# Designing an antibody Fv against Brachybacterium PTS lactose transporter subunit IIB

Target sequence: MRTIAVITSVGSTTSTLIAARIRDHFADQGRDVRVDRYTVMDLLSTDVSADVAVSTLELPTSLGMPVVSGMPLVLETSPDRTLEEIAHHLDQLDPSDR

Starting Fv, each chain numbered sequentially: VH: EVQLLESGGGLVQPGGSLRLSCAASGFTFYVLALNWVRQAPGKGLEWVSSIMVFDGSTYYADSLKGRFTISRDNSKNTLYLQMNSLRAEDTAVYYCARVMVRSEMIWGQGTLVTVSS VL: QSVLTQPPSASGTPGQRVTISCTGTSSDSYEKRPVSWYQQLPGTAPKLLIYGNNRRPSGVPNRFSGSKSGTSASLAISGLRSEDFADYYCGTFDTSLARTVFGGGTRLEIK

Folding the sequences together gives this model.
């Protein structure tokens, strides 16, 4: 199962909306994904691990996963392109893991 | 390469003030927090203060509240520590550090503060 | 108050393996927090060795490794060399207090 981390500065309706849009998109495609929400404070104090991050902030490369901007999903300024970018990162991983 | 360089240390009398600076160069990626950490001669590491980059919130060690103020000037890419009412026990090397995910800290070189009469 | 306990000293012989422990309590949610390790050579600033319990930054040799189980984290150093003489500190971020916490440090001697 592929995993997506939604990262925002604080827990908010914004992070809930981003997560819901992502879940709906992959469910519509019949793809099984787990979407978890995190804050910046969680990044300091937990070992966040996911296949791709969707973030409203710029994040350090030591995060160790690809980062896609979540702002187009919030602003609705090209949400389909953002969702396609997320899917692209997931597709580049070894599919033999199922 | 990101480098952190502290300055502003020196000799000061008890009750005096100093402002420490930490200049960042080569800073190309977002950090989550900036810390001041100190080390008294022959002692361990002691956290002093943090500033969260995303919202500017500040935090201080309980024993230092009211005497020290952390701040940041984003236009100069510089972190500050204003230290007032200095005491002999504040004598230490003061390090700035950038804080990244999973408790990752990258340290500067340190600046020595000596408080004595 | 510090809740991370390290032994004040450790020793080993060249070529051997040593471990340094860092123990917290379950009451502070330490079991879930990533632990980092820092090497401080005499007269120098601390240098990151391990973050995220077991993650090694670029440029740190693989003879340095980290692990964490329950309330205890460990730094392991294999193939000990005279240049490993240093103080070693563990650290973690405590979200409930919004602060970084360090262990008391361990002086490693190579005999």
């Amino acid at each position: 199962m592929r995993t997506i981390a939604v990262i925002t500065s604080v827990g908010s309706t914004t992070s809930t909306l981003i997560a819901a849009r992502i879940r709906d998109h992959f469910a519509d495609q019949g793809r099984d994904v787990r979407v978890d929400r995190y804050t910046v404070m969680d990044l300091l104090s937990t070992d966040v691990s996911a296949d791709v991050a969707v973030s409203t902030l710029e994040l350090p490369t030591s995060l160790g996963m690809p980062v896609v901007s979540g702002m187009p999903l919030v602003l609705e300024t090209s949400p389909d392109r953002t969702l396609e970018e997320i899917a692209h990162h997931l597709d580049q991983l070894d599919p033999s893991d199922r | 390469e990101v480098q952190l360089l502290e300055s502003g240390g020196g000799l000061v009398q008890p009750g005096g003030s100093l402002r420490l600076s930490c200049a960042a160069s080569g800073f190309t990626f977002y950090v989550l927090a900036l810390n001041w950490v100190r080390q008294a001669p022959g002692k361990g590491l002691e956290w002093v203060s943090s500033i969260m980059v995303f919202d500017g919130s500040t935090y201080y060690a309980d024993s230092l509240k009211g005497r020290f103020t952390i701040s940041r000037d984003n236009s100069k890419n510089t972190l500050y520590l204003q230290m007032n009412s200095l005491r002999a026990e504040d004598t230490a090397v003061y390090y700035c550090a950038r804080v990244m995910v999973r408790s990752e800290m990258i340290w500067g070189q340190g600046t020595l503060v000596t408080v004595s009469s | 108050q510090s809740v991370l306990t390290q032994p004040p000293s450790a020793s080993g012989t060249p070529g051997q393996r040593v471990t340094i422990s860092c123990t917290g309590t379950s009451s502070d949610s330490y079991e879930k927090r990533p632990v980092s390790w820092y090497q401080q050579l005499p007269g120098t600033a601390p240098k990151l060795l391990i973050y995220g319990n077991n993650r090694r930054p670029s440029g740190v040799p693989n003879r340095f490794s980290g692990s964490k189980s329950g309330t205890s984290a460990s730094l392991a150093i294999s193939g000990l060399r005279s240049e490993d003489f240093a103080d070693y500190y563990c650290g973690t971020f405590d979200t409930s207090l919004a602060r970084t916490v360090f262990g008391g440090g361990t002086r490693l001697e190579i005999k």

Every structure and binding effect described here is a computer prediction, not a measurement.

## 1. Heavy Y30F

Does the Fv bind the target better with heavy Y30F?

Prediction: No, about the same. In CDR-H1, Phe30 rests against target Glu58 just as Tyr30 does, so the hydroxyl appears dispensable. The starting design remains the incumbent, the best so far and the basis for each new mutant.

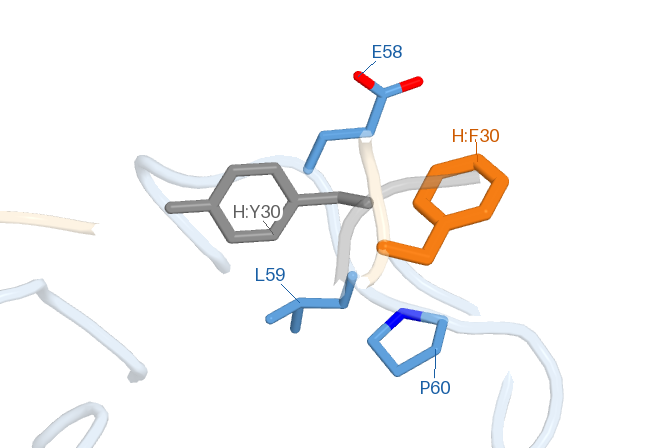
Heavy Y30F, with the old side chain gray, the new one orange and target Glu58, Leu59 and Pro60 blue. Throughout, dashed lines are the polar contacts of just the one model drawn; the discussion ignores those that don't recur across predictions.

## 2. Light T95V

Does light T95V undermine what the incumbent does well?

Prediction: No, it keeps pace. Thr95 in CDR-L3 touches target Ser45. Valine, similar in shape but nonpolar, keeps that contact and reaches target Met41 without evident benefit. Threonine stays.

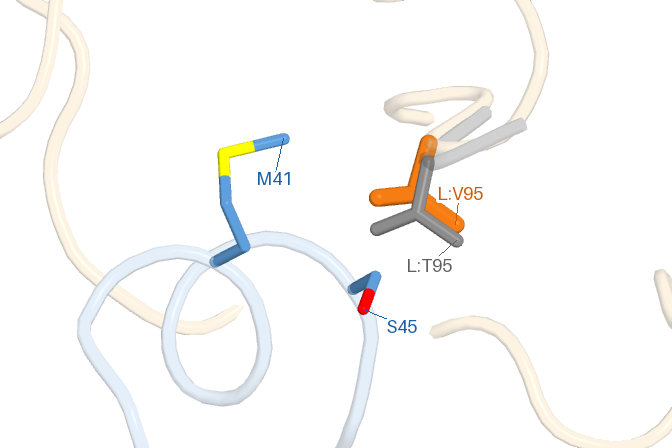
Light T95V with target Met41 and Ser45.

## 3. Heavy V101I

If you order the heavy V101I mutant, should you expect better or worse binding than the incumbent's?

Prediction: Worse; binding drops. Val101 in CDR-H3 nestles among target Leu43, Pro60, Ser62 and Leu63. With isoleucine, the complex cannot be modelled reliably. This mostly hydrophobic niche may lack room for an extra carbon.

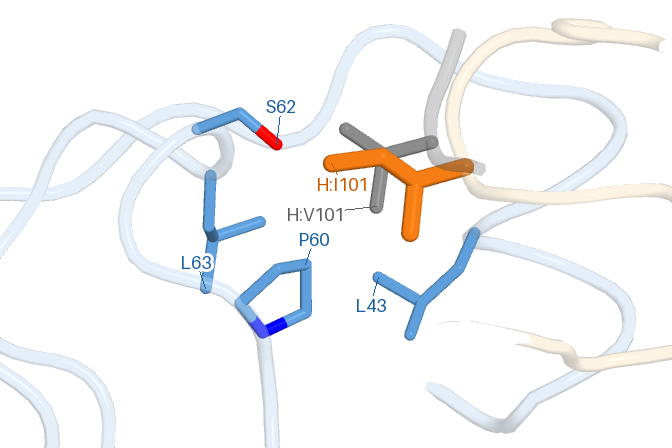
Heavy V101I with target Leu43, Pro60, Ser62 and Leu63.

## 4. Light G52H

Does the light G52H mutant outperform the incumbent at binding?

Prediction: No, it underperforms badly. Gly52 in CDR-L2 only grazes target Asp47, and the histidine mutant has no dependable binding geometry. A ring may crowd this spot, or the loop may need glycine's backbone freedom.

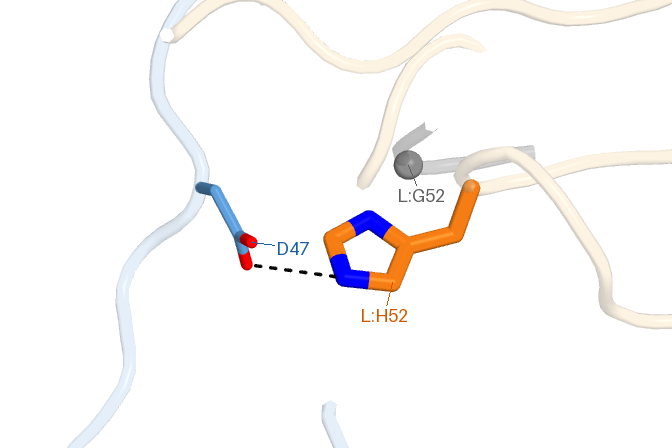
Light G52H with target Asp47.

## 5. Heavy F54N

Does heavy F54N make the Fv bind better?

Prediction: No, about the same. Phe54 in CDR-H2 lies against target Ser9 and Val40. Asparagine keeps those contacts and hydrogen-bonds to the Ser9 backbone, while light Phe93 picks up target Ser45. Polar bonding may offset the lost hydrophobic surface. Phenylalanine stays.

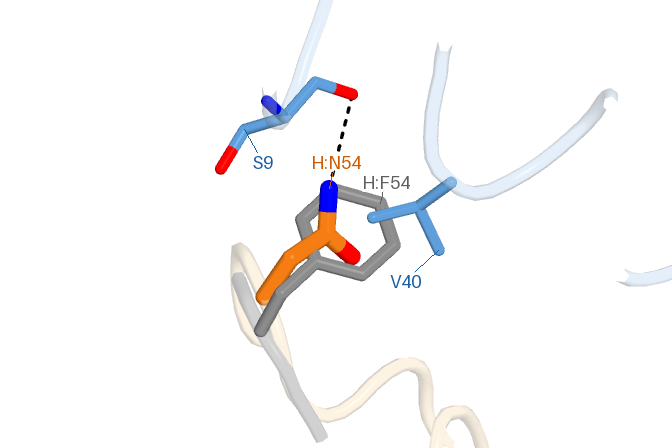
Heavy F54N with target Ser9 and Val40.

## 6. Heavy R102G

Does heavy R102G undermine the incumbent's hold on the target?

Prediction: Yes, severely. Arg102 in CDR-H3 forms a salt bridge with target Asp47, touches Leu63 and hydrogen-bonds to the backbones of Val48, Ser62 and Leu63. Its own backbone pairs with that of target Leu43. Glycine leaves the docking uncertain, suggesting that the arginine side chain anchors the loop.

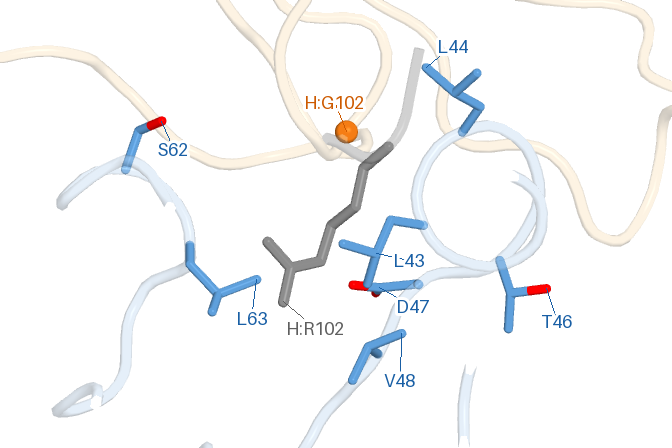
Heavy R102G with target residues including Leu43, Asp47, Val48, Ser62 and Leu63.

## 7. Light G52A

Would ordering light G52A get you a better or worse binder than the incumbent?

Prediction: Worse, though less drastically than with histidine. Replacing the glycine beside target Asp47 again leaves no trustworthy model of the complex. Even a methyl group seems unwelcome, consistent with tight space or a backbone shape that favors glycine.

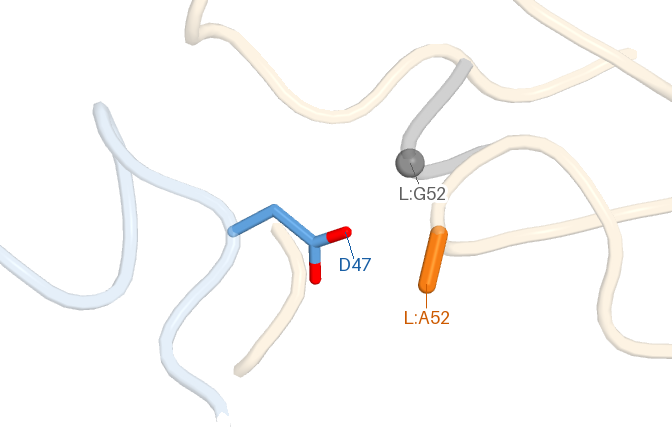
Light G52A with target Asp47.

## 8. Heavy E104M

Does the heavy E104M mutant outperform the incumbent?

Prediction: No, it falls far short. Glu104 in CDR-H3 hydrogen-bonds to target Ser62. Methionine is comparable in length but uncharged and a poor hydrogen-bond acceptor, and the mutant cannot be placed with confidence. The carboxylate may help position the loop.

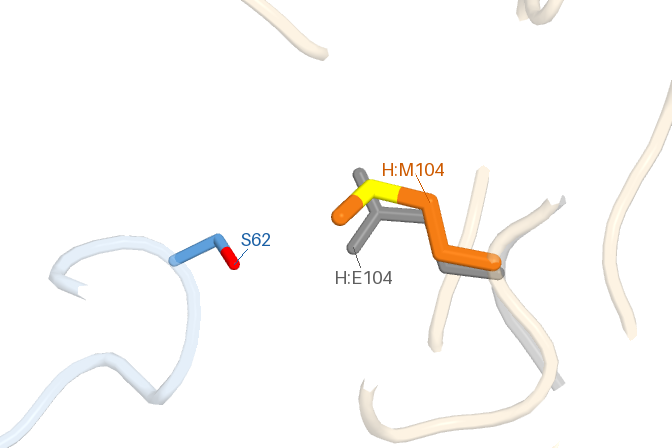
Heavy E104M with target Ser62.

## 9. Heavy Y30S

Does the Fv bind better with heavy Y30S?

Prediction: Yes, better. Where Tyr30 leans on target Glu58, serine only brushes Glu58, Leu59 and Pro60. Contacts alone do not explain the gain. Since phenylalanine makes little difference, shedding the bulky ring may let CDR-H1 settle more comfortably. This mutant becomes the incumbent.

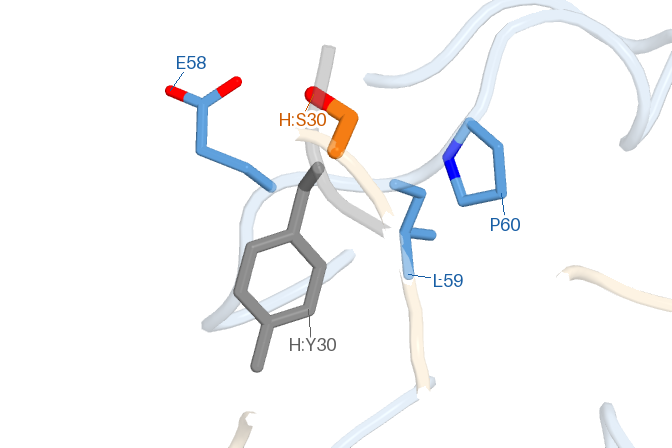
Heavy Y30S with target Glu58, Leu59 and Pro60.

## 10. Light R55Y

Does light R55Y undermine the incumbent's strengths?

Prediction: Yes, it undermines them. Arg55 in CDR-L2 forms a salt bridge with target Asp47, which neutral tyrosine scarcely reaches. Heavy Ser103 also loses its backbone hydrogen bond to target Leu44. Asp47 seems to want positive charge from the light chain too.

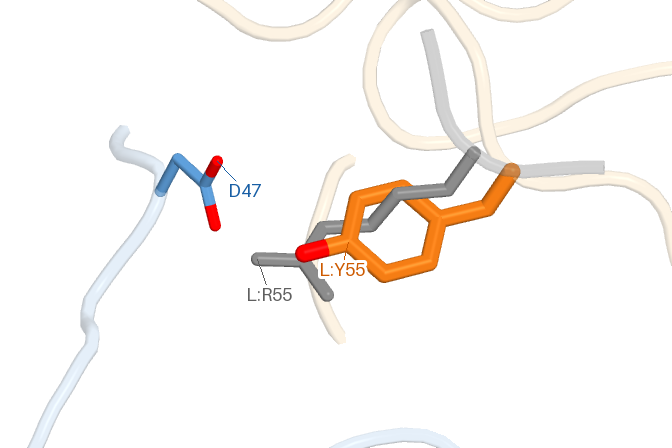
Light R55Y with target Asp47.

## 11. Heavy R102W

If you order heavy R102W, should you expect better or worse binding?

Prediction: Much worse. Tryptophan keeps the backbone bond to target Leu43, touches Leu63 and hydrogen-bonds to the Thr46 backbone. However, arginine's salt bridge to Asp47 and its bonds to Val48, Ser62 and Leu63 vanish. Among other shifts, heavy Ser103 loses its bond to target Leu44. Bulk apparently cannot replace arginine's charge and hydrogen-bond donors.

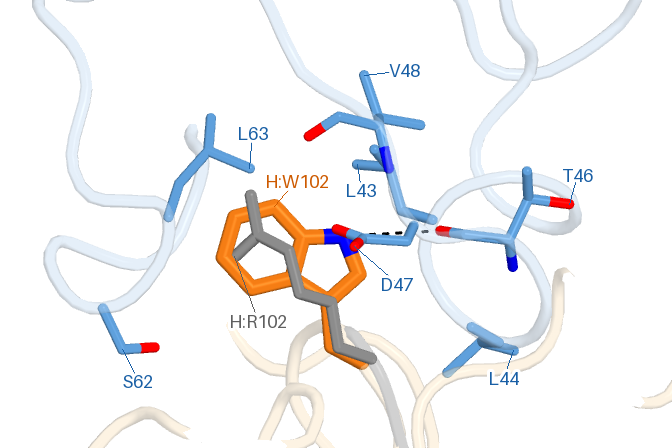
Heavy R102W with target residues including Leu43, Thr46, Asp47, Val48, Ser62 and Leu63.

## 12. Heavy F29D

Does the heavy F29D mutant outperform the incumbent?

Prediction: Yes, it outperforms. Phe29 in CDR-H1 has no lasting contact with the target. Aspartate meets target Pro60 and Thr61, hydrogen-bonding to Thr61's side chain and backbone, while heavy Ser30 settles against target Glu58. A short acceptor seems well suited to the donors Thr61 offers. F29D joins Y30S in the incumbent.

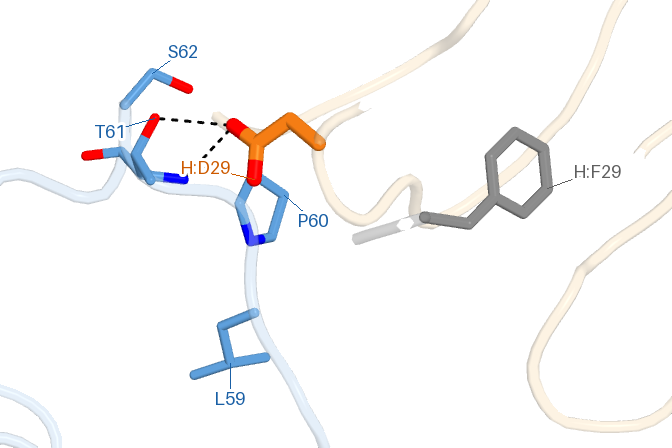
Heavy F29D, with the old binder laid onto the new pose, beside target Leu59, Pro60, Thr61 and Ser62.

## 13. Light P34V

Does light P34V make the Fv bind better?

Prediction: Yes, better. Pro34 in CDR-L1 lies along target Ser45, Thr46 and Asp47. Valine still touches Thr46 and Asp47 and adds a backbone-to-backbone hydrogen bond with Ser45, plausibly because it has the amide hydrogen that proline lacks. Heavy Met52 and Val99 also gain contact with target Met41 and Leu44, respectively. The incumbent takes on P34V.

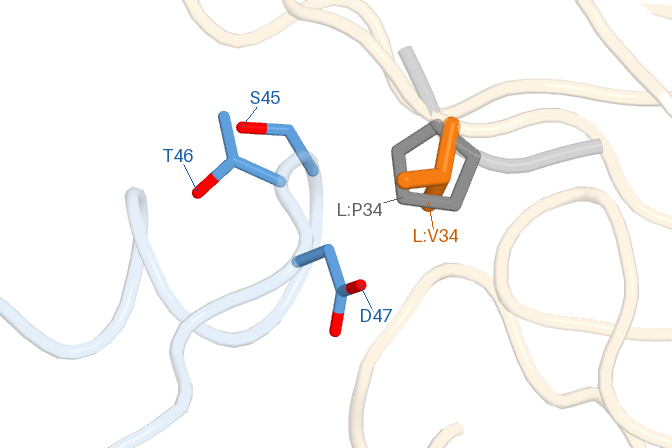
Light P34V with target Ser45, Thr46 and Asp47.

## 14. Heavy M100E

Does heavy M100E undermine what the incumbent does well?

Prediction: Yes, it undermines it. Met100 in CDR-H3 covers target Pro60, whereas glutamate only skims Leu44 and Ser62. Despite new contacts elsewhere, heavy Asp29 loses its hold on target Pro60 and Thr61. The proline ring probably prefers a nonpolar partner, and the added charge may repel Asp29.

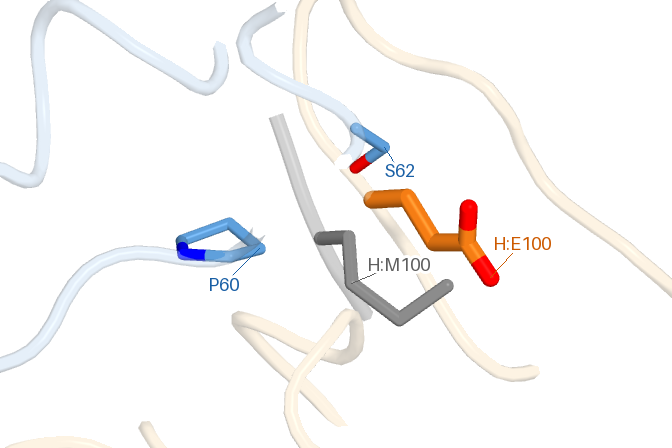
Heavy M100E with target Pro60 and Ser62.

## 15. Heavy F54H

Would ordering heavy F54H get you a better or worse binder?

Prediction: Neither, it is about the same. Histidine preserves phenylalanine's contacts with target Ser9 and Val40. Heavy Met52 gains target Leu44, while heavy Leu32 loses target Val40. As with asparagine, the position seems to tolerate polarity. Phenylalanine stays.

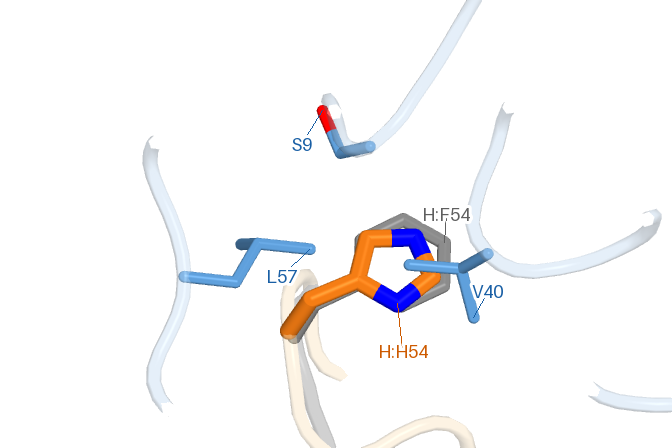
Heavy F54H with target Ser9, Val40 and Leu57.

## 16. Heavy S103L

Does the heavy S103L mutant outperform the incumbent?

Prediction: No, they perform alike. Serine and leucine make the same backbone hydrogen bond from CDR-H3 to target Leu44, which may be why the side chain matters little. Contacts gained elsewhere with target Met41 and Leu44 come with losses at Glu58 and Leu63. Serine stays.

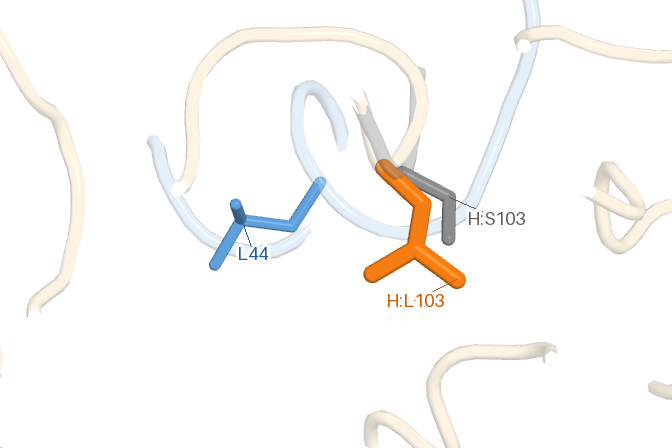
Heavy S103L with target Leu44.

## 17. Heavy R102I

Does the Fv bind better with heavy R102I?

Prediction: No, worse. Isoleucine retains the backbone bond to target Leu43 and touches Asp47, but forfeits the salt bridge and the bonds to Val48, Ser62 and Leu63. Like glycine and tryptophan, it lacks the charged tip this site appears to need.

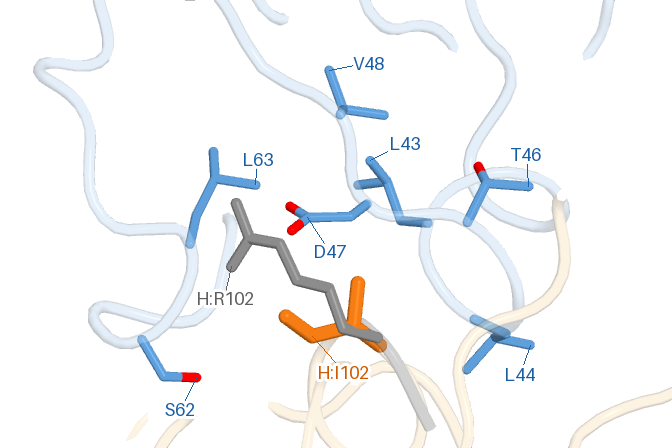
Heavy R102I with target residues including Leu43, Asp47, Val48, Ser62 and Leu63.

## What this target wants from a binder

The best design carries heavy F29D, heavy Y30S and light P34V. It is predicted to bind far better than the starting Fv, with a confidently modelled interface.

Final sequence: VH: EVQLLESGGGLVQPGGSLRLSCAASGFTDSVLALNWVRQAPGKGLEWVSSIMVFDGSTYYADSLKGRFTISRDNSKNTLYLQMNSLRAEDTAVYYCARVMVRSEMIWGQGTLVTVSS VL: QSVLTQPPSASGTPGQRVTISCTGTSSDSYEKRVVSWYQQLPGTAPKLLIYGNNRRPSGVPNRFSGSKSGTSASLAISGLRSEDFADYYCGTFDTSLARTVFGGGTRLEIK

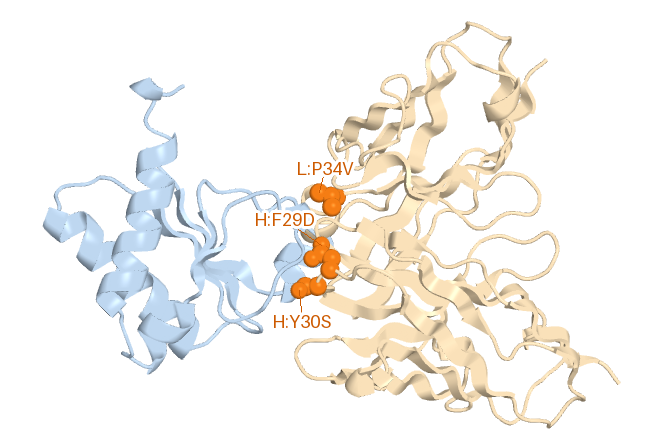
The final complex, with the target pale blue, the binder pale orange and side chains that differ from the start as orange spheres.

The predictions favor an interface built around CDR-H3. Heavy Arg102 pairs with target Asp47 and bonds to the nearby target backbone, while light Arg55 supplies further positive charge. Heavy 101 suits a compact valine between target Leu43 and Leu63, heavy 100 a nonpolar methionine over target Pro60, and heavy 104 a glutamate for target Ser62.

Around that core, they favor aspartate at heavy 29 for target Thr61, a small serine at heavy 30 near target Glu58, and valine at light 34, whose backbone can bond to target Ser45. Heavy 54, heavy 103 and light 95 tolerate the substitutions tried without gaining from them.

The changes they disfavor are replacing either arginine at target Asp47, enlarging heavy Val101, putting an acid at heavy 100, removing the carboxylate at heavy 104, and giving light Gly52 a side chain.